Researcher: How does an antibody grip a mostly helical surface where acidic and basic side chains sit among hydrophobic ones? The target is aryl-sulfate sulfotransferase from an unclassified Hyphomicrobium, possibly just one domain.

Target sequence: MAKSAVTRPIKRSFSIGGHRTSISLEADFWSALKEVAARERLPLAKLVATIDQSRGEAGLSSAVRIWLLKYFQDRAPNSKA

Starting antibody Fv: VH: QVQLKESGPGLVAPSQSLSITCTVSGFSLTDPEDNWVRQPPGKGLEWLGMIDSSGKTGYNSALKSRLSISKDNSKSQVFLKMNSLHTDDTARYYCARTPSGALAYWGQGTTLTVSS VL: DIQMTQSPASLSASVGETVTITCRASGNIYKRLAWYQQKQGKSPQLLVYYAVLLADGVPSRFSGSGSGTQYSLKINSLQPEDFGSYYCQHYDNYPYTFGGGTKLEIK

Predicted structure:
Amino acid sequence: MAKSAVTRPIKRSFSIGGHRTSISLEADFWSALKEVAARERLPLAKLVATIDQSRGEAGLSSAVRIWLLKYFQDRAPNSKA
Amino acid sequence: QVQLKESGPGLVAPSQSLSITCTVSGFSLTDPEDNWVRQPPGKGLEWLGMIDSSGKTGYNSALKSRLSISKDNSKSQVFLKMNSLHTDDTARYYCARTPSGALAYWGQGTTLTVSS
Amino acid sequence: DIQMTQSPASLSASVGETVTITCRASGNIYKRLAWYQQKQGKSPQLLVYYAVLLADGVPSRFSGSGSGTQYSLKINSLQPEDFGSYYCQHYDNYPYTFGGGTKLEIK
Repeated sequence: MAKSAVTRPIKRSFSIGGHRTSISLEADFWSALKEVAARERLPLAKLVATIDQSRGEAGLSSAVRIWLLKYFQDRAPNSKA
Repeated sequence: QVQLKESGPGLVAPSQSLSITCTVSGFSLTDPEDNWVRQPPGKGLEWLGMIDSSGKTGYNSALKSRLSISKDNSKSQVFLKMNSLHTDDTARYYCARTPSGALAYWGQGTTLTVSS
Repeated sequence: DIQMTQSPASLSASVGETVTITCRASGNIYKRLAWYQQKQGKSPQLLVYYAVLLADGVPSRFSGSGSGTQYSLKINSLQPEDFGSYYCQHYDNYPYTFGGGTKLEIK
């Protein structure tokens, strides 16, 4: 049985708008981010850029986690009417 | 760079069938989706249907019974067929290609006139 | 099927003004929305995808916004070359559908 383990955050860097940006996410969040990028048919960096544009004062890693939570909540079966 | 060019019959009588070919050239996109869109004279854009890299199709619900989209990957061609033409089918027909659902690459379009 | 309601159908504005075009979807399209510009006699050209991302080469005076069922295209500091027709289109699930279009006329 293969399962995702909860691990320490993994740091990865991106080029966004011509600037290097780093985010640190746990493995399950990296997997979720890649899954969303595939669903939306966006390069991972473009998806992170859309989150970065809307994050306000939040740190980018925290904004990504919250954004992912809301993404899946909004698409859950039986969303509130 | 990706280029698309539509070719079709130009003028067709009512009740006949249409066949339009989209020829794609240049560098290919990863997992491309080819779409057909039409525009009647002086009117807006109407999505007709698509075919993806696996051969799966989707169609405009109002036109589904008259439409068929297919492709020949060895020739880099996508085909639109439409049966039972009416004068209302007079339009410019475009093929468009996308990796993401948003139509990034468009052909120049080809005009179909349906007239007695 | 999702219906796209685009407004206004036509719009007249002067060079230098800011204009906004709106689209409402009949159900949630999850930001899977594109905007196109079509100049007379030409093929449509992609301006915005995923509601907010500018296509390559599109001037920064264009911006898209929205989520859920409500979306907008804004053109700041209108230029003469912005004259033409604009269409929204969702690409959430098949069938895809276009809005009815907005004809932008420069006064």

Modeller: It has to cover the nonpolar patches while compensating for the water that charged groups lose. All structures and binding outcomes here are computed predictions, not measurements. Numbering is sequential along each chain, and each round builds on the template, the best design so far.

Researcher: What's the likely effect of heavy-chain S100E with light-chain Y50R?

Modeller: Likely a large loss in binding. In the template, heavy-chain Ser100 hydrogen-bonds through its backbone to target Arg41, and light-chain Tyr50 lies against target Glu40, Leu42 and Thr50. The variant has no reliable pose; burying new charges may be costly.

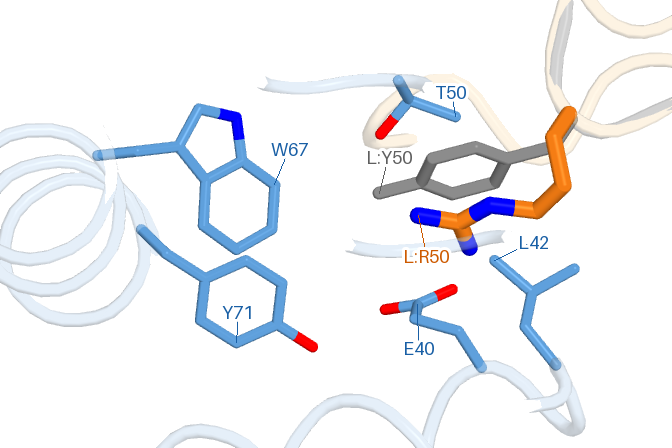
Light-chain Y50R overlaid on the template pose, with the old side chain gray, the new one orange, and target residues including Glu40, Leu42 and Thr50 blue. Here and below, any dashes link polar atoms that lie close in one sampled model; only those that persist from model to model count as bonds in the text.

Researcher: Is binding preserved, improved or reduced following heavy-chain P99A and light-chain Y30I?

Modeller: Sharply reduced, in the prediction. Heavy-chain Pro99 only grazes target Arg41, while light-chain Tyr30 rests on target Asp74 and Arg75. Without a dependable pose, I can't separate altered loop shape from altered packing.

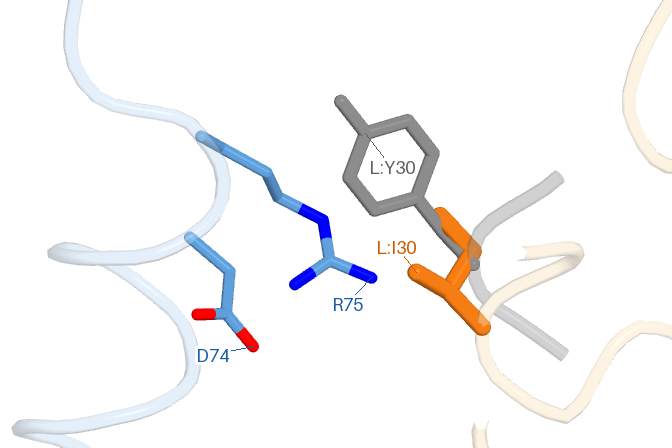
Light-chain Y30I beside target Asp74 and Arg75.

Researcher: Could light-chain Y30H and Y49F give a tighter hold?

Modeller: No, a much looser hold is predicted. Light-chain Tyr49, a framework residue, sits against target Leu42. Phenylalanine removes its hydroxyl, and histidine shrinks the ring facing target Arg75, but the new contacts are uncertain.

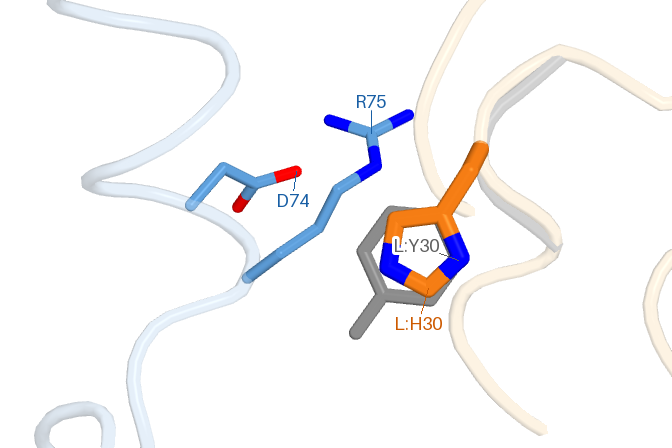
Light-chain Y30H overlaid on the template pose near target Asp74 and Arg75.

Researcher: Rate light-chain Y30E with Y50H for affinity.

Modeller: Strongly negative, most likely, with no convincing pose. Glutamate might repel target Asp74, and histidine may cover target Leu42 less well than tyrosine.

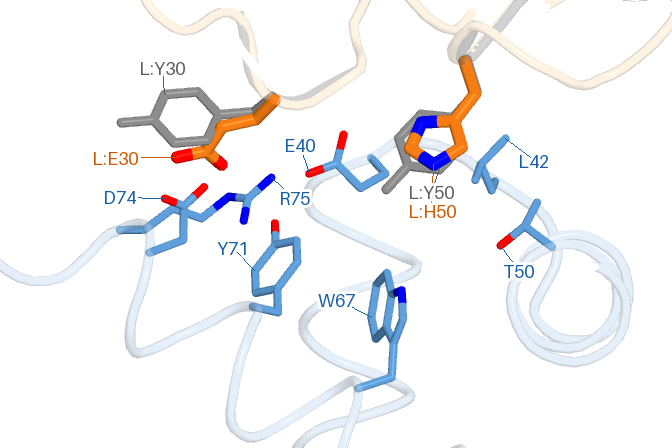
Light-chain Y30E and Y50H overlaid on the template pose near target Glu40, Leu42, Asp74 and Arg75.

Researcher: Does the variant with heavy-chain P99V and light-chain Y30G lose affinity?

Modeller: No, predicted affinity is about the same, and the template stays. The valine makes no steady contact, the glycine only brushes target Glu40 and Arg75, and heavy-chain Ser100 gains a hydrogen bond to the backbone of target Arg41. The light-chain Tyr30 ring seems dispensable in this pairing.

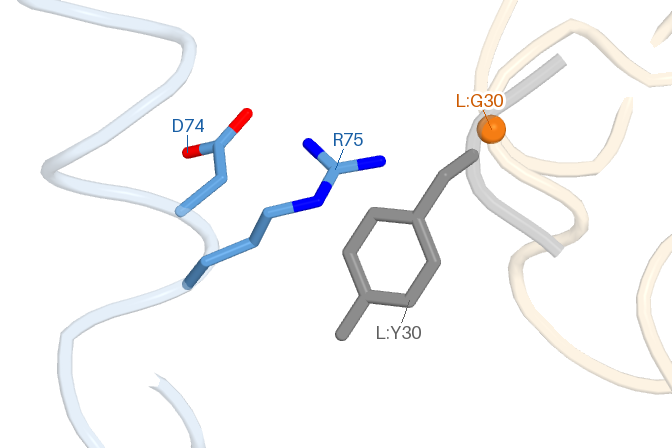
Light-chain Y30G beside target Asp74 and Arg75.

Researcher: Briefly, what's the effect of heavy-chain P99R with light-chain Y50A and L53I?

Modeller: Very negative for predicted binding. Light-chain Tyr50 and Leu53 in CDR-L2 both cover target Leu42 and Thr50, and the leucine also reaches target Lys46. No clear pose emerges, perhaps because alanine leaves a gap there.

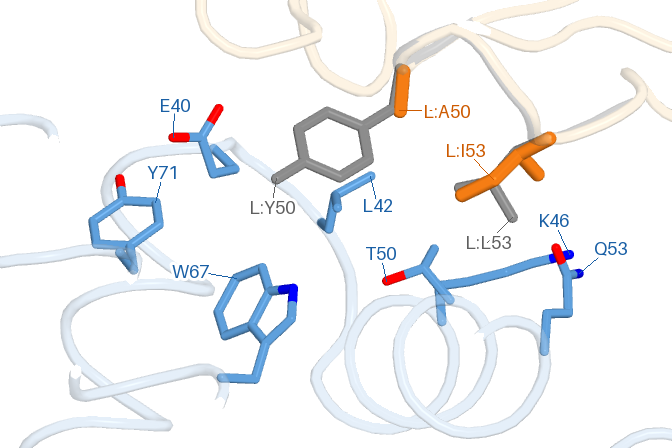
Light-chain Y50A and L53I overlaid on the template pose near target Leu42, Lys46 and Thr50.

Researcher: What should we expect from heavy-chain S100T and light-chain Y50V?

Modeller: Likely a large loss in binding, and the placement is uncertain. Threonine adds a methyl beside target Arg41, while valine probably can't span target Glu40, Leu42 and Thr50 as the ring does.

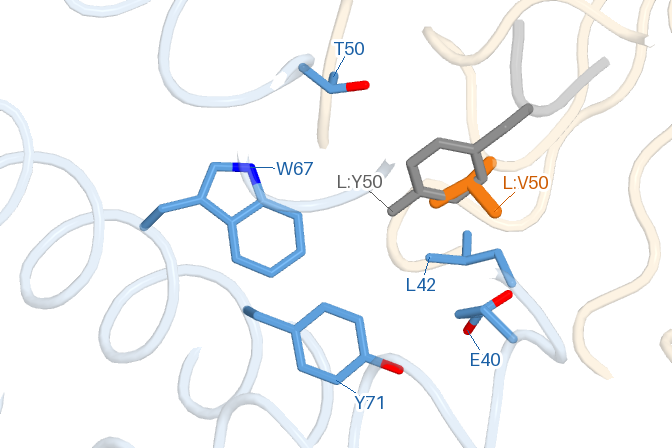
Light-chain Y50V beside target Glu40, Leu42 and Thr50.

Researcher: Is binding preserved following heavy-chain S100G with light-chain Y30I and V52T?

Modeller: It's predicted to fall steeply. The original residues touch target Arg41, the Asp74 and Arg75 pair, and Thr50, respectively. With all these changed and no trustworthy pose, the cause stays open.

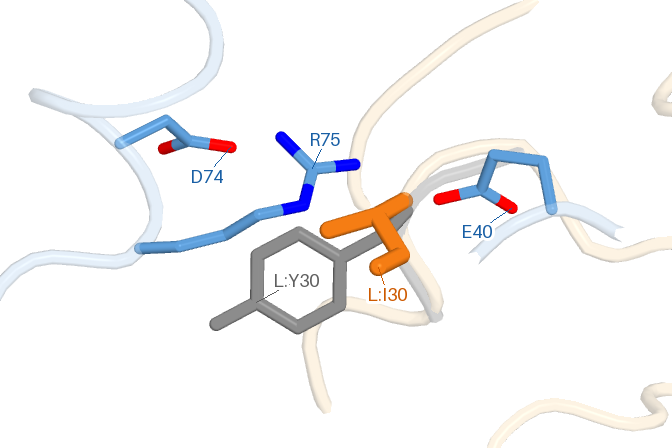
Light-chain Y30I overlaid on the template pose near target Glu40, Asp74 and Arg75.

Researcher: Could heavy-chain P99F and light-chain K31L tighten the hold?

Modeller: Yes, a much tighter hold is predicted, and this becomes the template. Where proline hardly meets the target, phenylalanine packs against target Pro43. The lysine has no steady partner, whereas leucine just reaches target Trp67. Heavy-chain Ser100 gains a hydrogen bond to the backbone of target Arg41, though light-chain Leu53 leaves target Thr50. Added hydrophobic contact may explain the gain, but neither mutation is isolated.

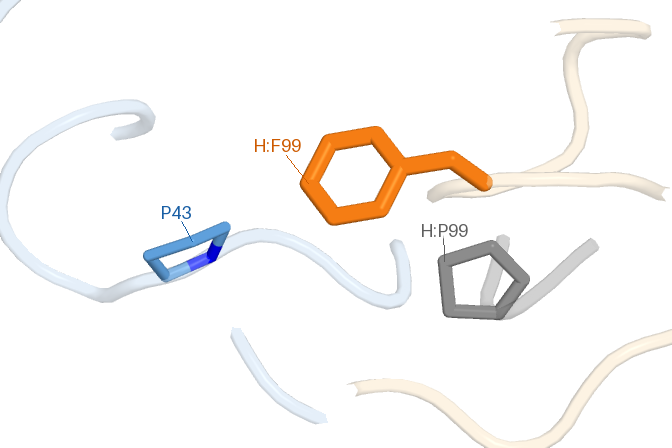
Heavy-chain P99F beside target Pro43.

Researcher: How would you rate light-chain Y50L with L53H for affinity?

Modeller: Strongly negative, most likely. The ring over target Leu42 goes, and the leucine against target Lys46 turns polar. Either could disturb packing, but there's no reliable pose to inspect.

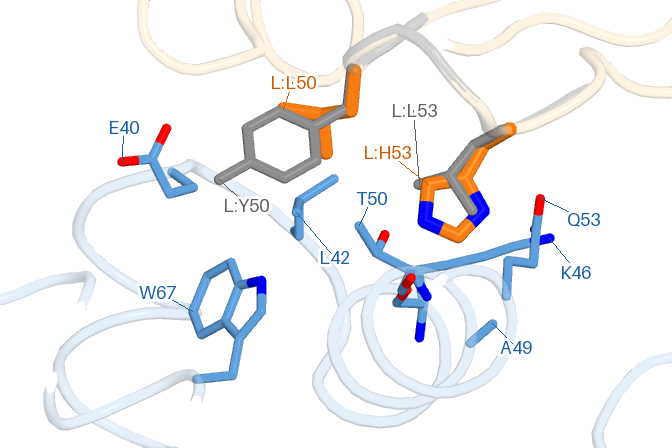
Light-chain Y50L and L53H overlaid on the template pose near target Leu42, Lys46 and Thr50.

Researcher: Does heavy-chain S100E with light-chain R32N cost affinity?

Modeller: Yes, much of the predicted affinity is lost, along with any clear pose. The serine bonds to the backbone of target Arg41, and light-chain Arg32 forms a salt bridge with target Glu40 despite lying near target Arg75. Asparagine can't keep that charge pair, which may matter.

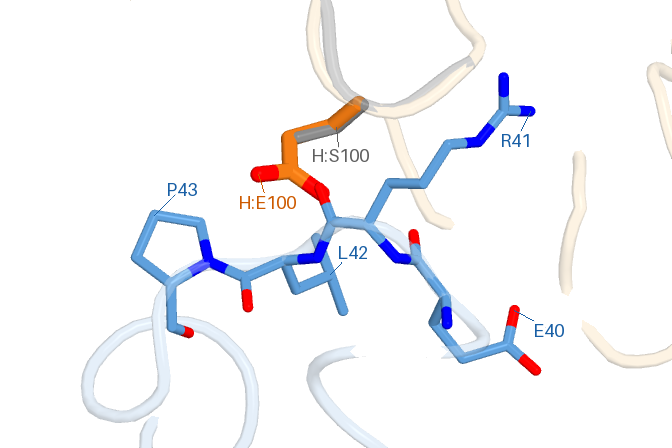
Heavy-chain S100E overlaid on the template pose near target Glu40, Arg41, Leu42 and Pro43.

Researcher: In brief, what do light-chain Y30W, L53Y and Y96R do to binding?

Modeller: The prediction is very negative. Bulkier side chains replace those on target Arg75 and Lys46, and a positive charge replaces the tyrosine skimming target Arg41. Crowding or repulsion is plausible, though the complex is unresolved.

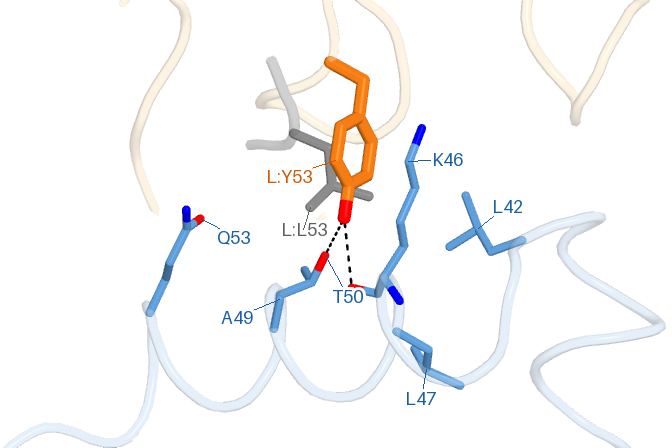
Light-chain L53Y beside target Leu42, Lys46 and Thr50.

Researcher: What's the likely effect of light-chain Y49L and L53F?

Modeller: Likely a large loss in binding. The template's tyrosine meets target Leu42 and its leucine meets target Lys46. Both replacements are hydrophobic, yet no firm pose results, suggesting that shape matters too.

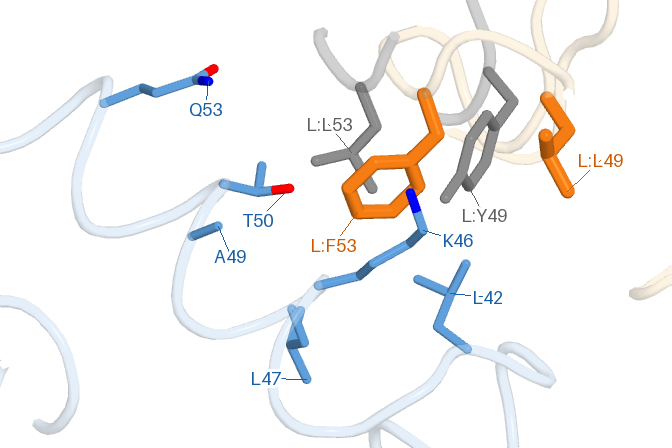
Light-chain Y49L and L53F beside target Leu42, Lys46 and Thr50.

Researcher: Is binding preserved, improved or reduced by light-chain Y49Q and Y50H?

Modeller: Greatly reduced, as modelled. Both tyrosines contact target Leu42, and smaller, more polar replacements probably shield it poorly. Their own contacts can't be assigned.

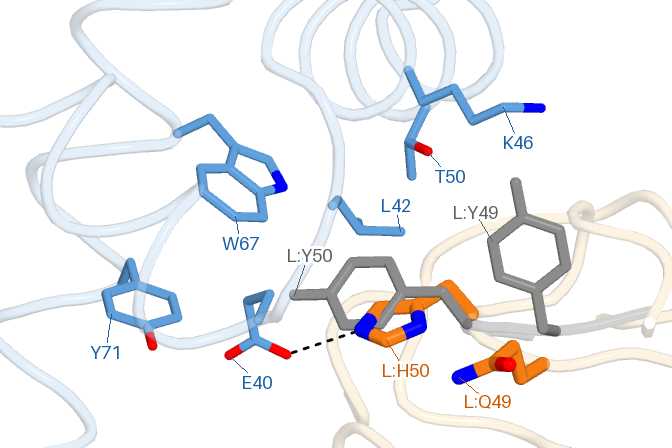
Light-chain Y49Q and Y50H beside target Glu40, Leu42, Lys46 and Thr50.

Researcher: Could heavy-chain F99V and light-chain V52N give a tighter hold?

Modeller: Yes, the predicted hold is tighter, and both mutations enter the template. Light-chain Val52 only packs against target Thr50 and Gln53, whereas asparagine hydrogen-bonds to that threonine's side chain and backbone. Light-chain Asn28 gains a hydrogen bond to target Asp74, and light-chain Leu53 returns to target Thr50. These gains may outweigh heavy-chain Val99 giving up the contact with target Pro43.

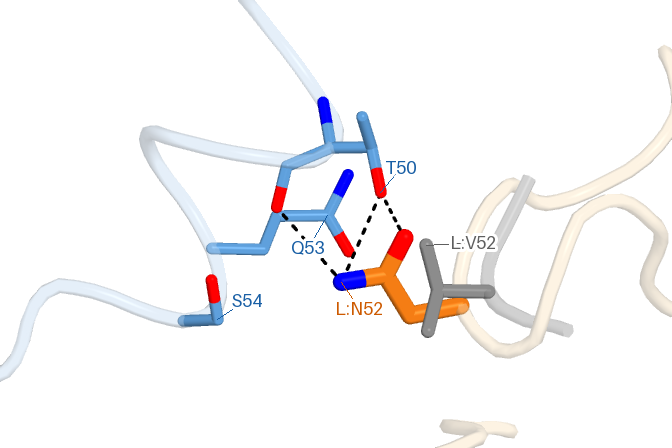
Light-chain V52N beside target Thr50, Gln53 and Ser54.

Researcher: Rate heavy-chain S100E and G101R with light-chain Y94P for affinity.

Modeller: Positive, most likely, and all three carry forward. In CDR-H3, heavy-chain Glu100 trades serine's bond to target Arg41 for packing along target Leu42, Pro43 and Lys46, with a salt bridge to that lysine. Heavy-chain Arg101 lies against target Arg41, which glycine scarcely reaches, despite their like charges. Light-chain Tyr49 switches from target Leu42 to a hydrogen bond with target Lys46, while light-chain Leu53 shifts its packing the opposite way. Light-chain position 94 has no steady contact before or after.

The earlier losses with heavy-chain S100E may therefore reflect its partner mutations, or the glutamate may need these new neighbours.

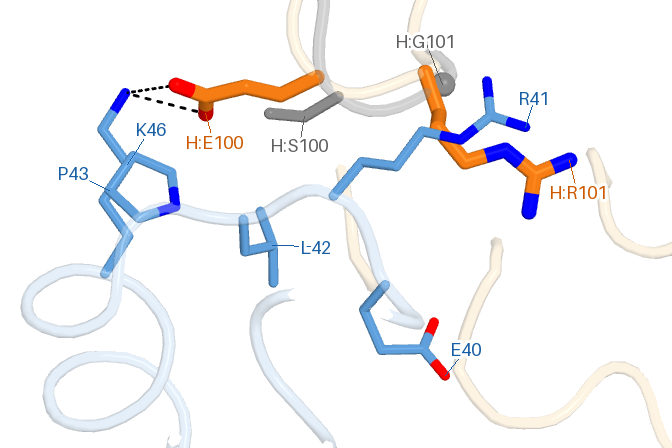
Heavy-chain S100E and G101R beside target Arg41, Leu42, Pro43 and Lys46.

Researcher: Does the light-chain L31M, Y50S and N52R variant lose affinity?

Modeller: Yes, a large loss is predicted. The mutations alter the leucine now resting on target Trp67, the ring over target Leu42 and the amide bonded to target Thr50. No credible pose shows which matters most.

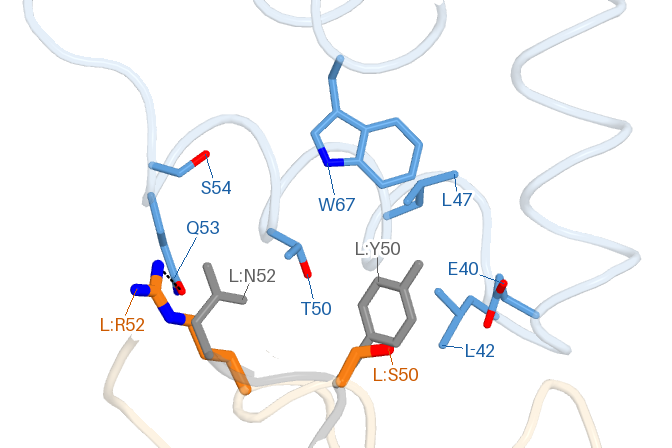
Light-chain Y50S and N52R beside target Leu42, Thr50, Gln53 and Trp67.

Researcher: What's the effect of heavy-chain D31Y and R101Y on binding?

Modeller: Negative, by prediction, so the template stays. Heavy-chain Tyr31 packs against target Arg41, which aspartate only grazes. Heavy-chain Tyr101 removes the like-charge pairing, hydrogen-bonds to that arginine and touches target Glu40, while light-chain Tyr50 gains contact with target Trp67. These contacts look favorable and don't explain the loss.

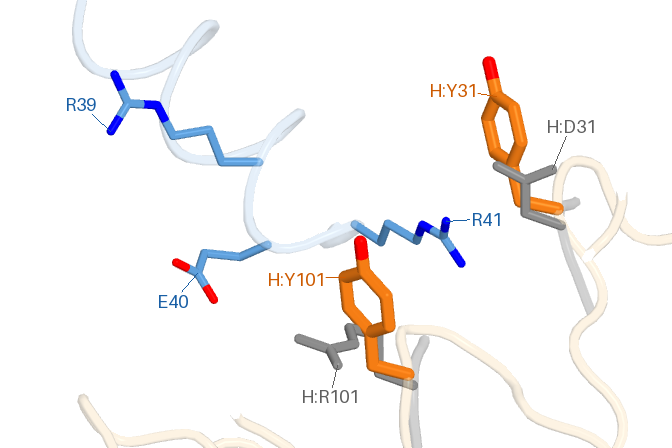
Heavy-chain D31Y and R101Y beside target Arg39, Glu40 and Arg41.

Researcher: Which design comes out best overall?

Modeller: The one carrying heavy-chain P99V, S100E and G101R with light-chain K31L, V52N and Y94P. Its interface is confidently modelled, and its predicted binding is far better than the starting design's.

Final sequence: VH: QVQLKESGPGLVAPSQSLSITCTVSGFSLTDPEDNWVRQPPGKGLEWLGMIDSSGKTGYNSALKSRLSISKDNSKSQVFLKMNSLHTDDTARYYCARTVERALAYWGQGTTLTVSS VL: DIQMTQSPASLSASVGETVTITCRASGNIYLRLAWYQQKQGKSPQLLVYYANLLADGVPSRFSGSGSGTQYSLKINSLQPEDFGSYYCQHYDNPPYTFGGGTKLEIK

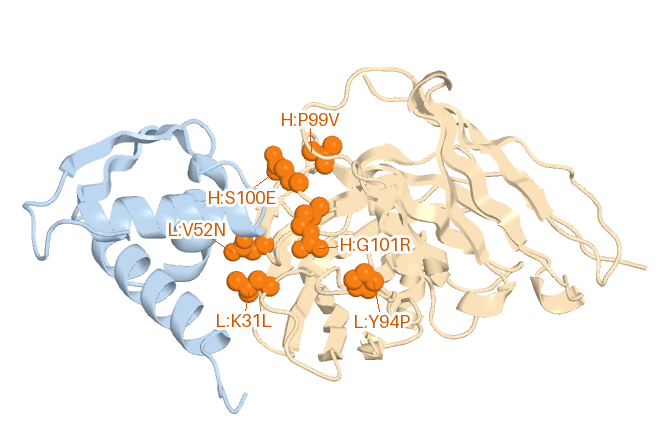
The final complex, with the target pale blue, the binder pale orange and side chains that differ from the start as orange spheres.

Researcher: So what does this target want from a binder?

Modeller: The predictions favor light-chain Tyr50 and Leu53 covering target Leu42 and Thr50, with hydrophobic light-chain Leu31 on target Trp67. Around that patch they favor opposite charges: heavy-chain Glu33 with target Arg41, heavy-chain Glu100 with target Lys46, and light-chain Arg32 with target Glu40. Light-chain Asn52, Tyr49 and Asn28 add hydrogen bonds to target Thr50, Lys46 and Asp74, respectively. Heavy-chain Arg101 is accommodated against target Arg41, so a nearby like charge needn't rule out a design.

They argue against replacing light-chain Tyr49, Tyr50 or Leu53, and more tentatively light-chain Arg32. Every such variant fares far worse, although each carries more than one mutation. They also caution against adding rings near target Arg41 simply to make more contacts.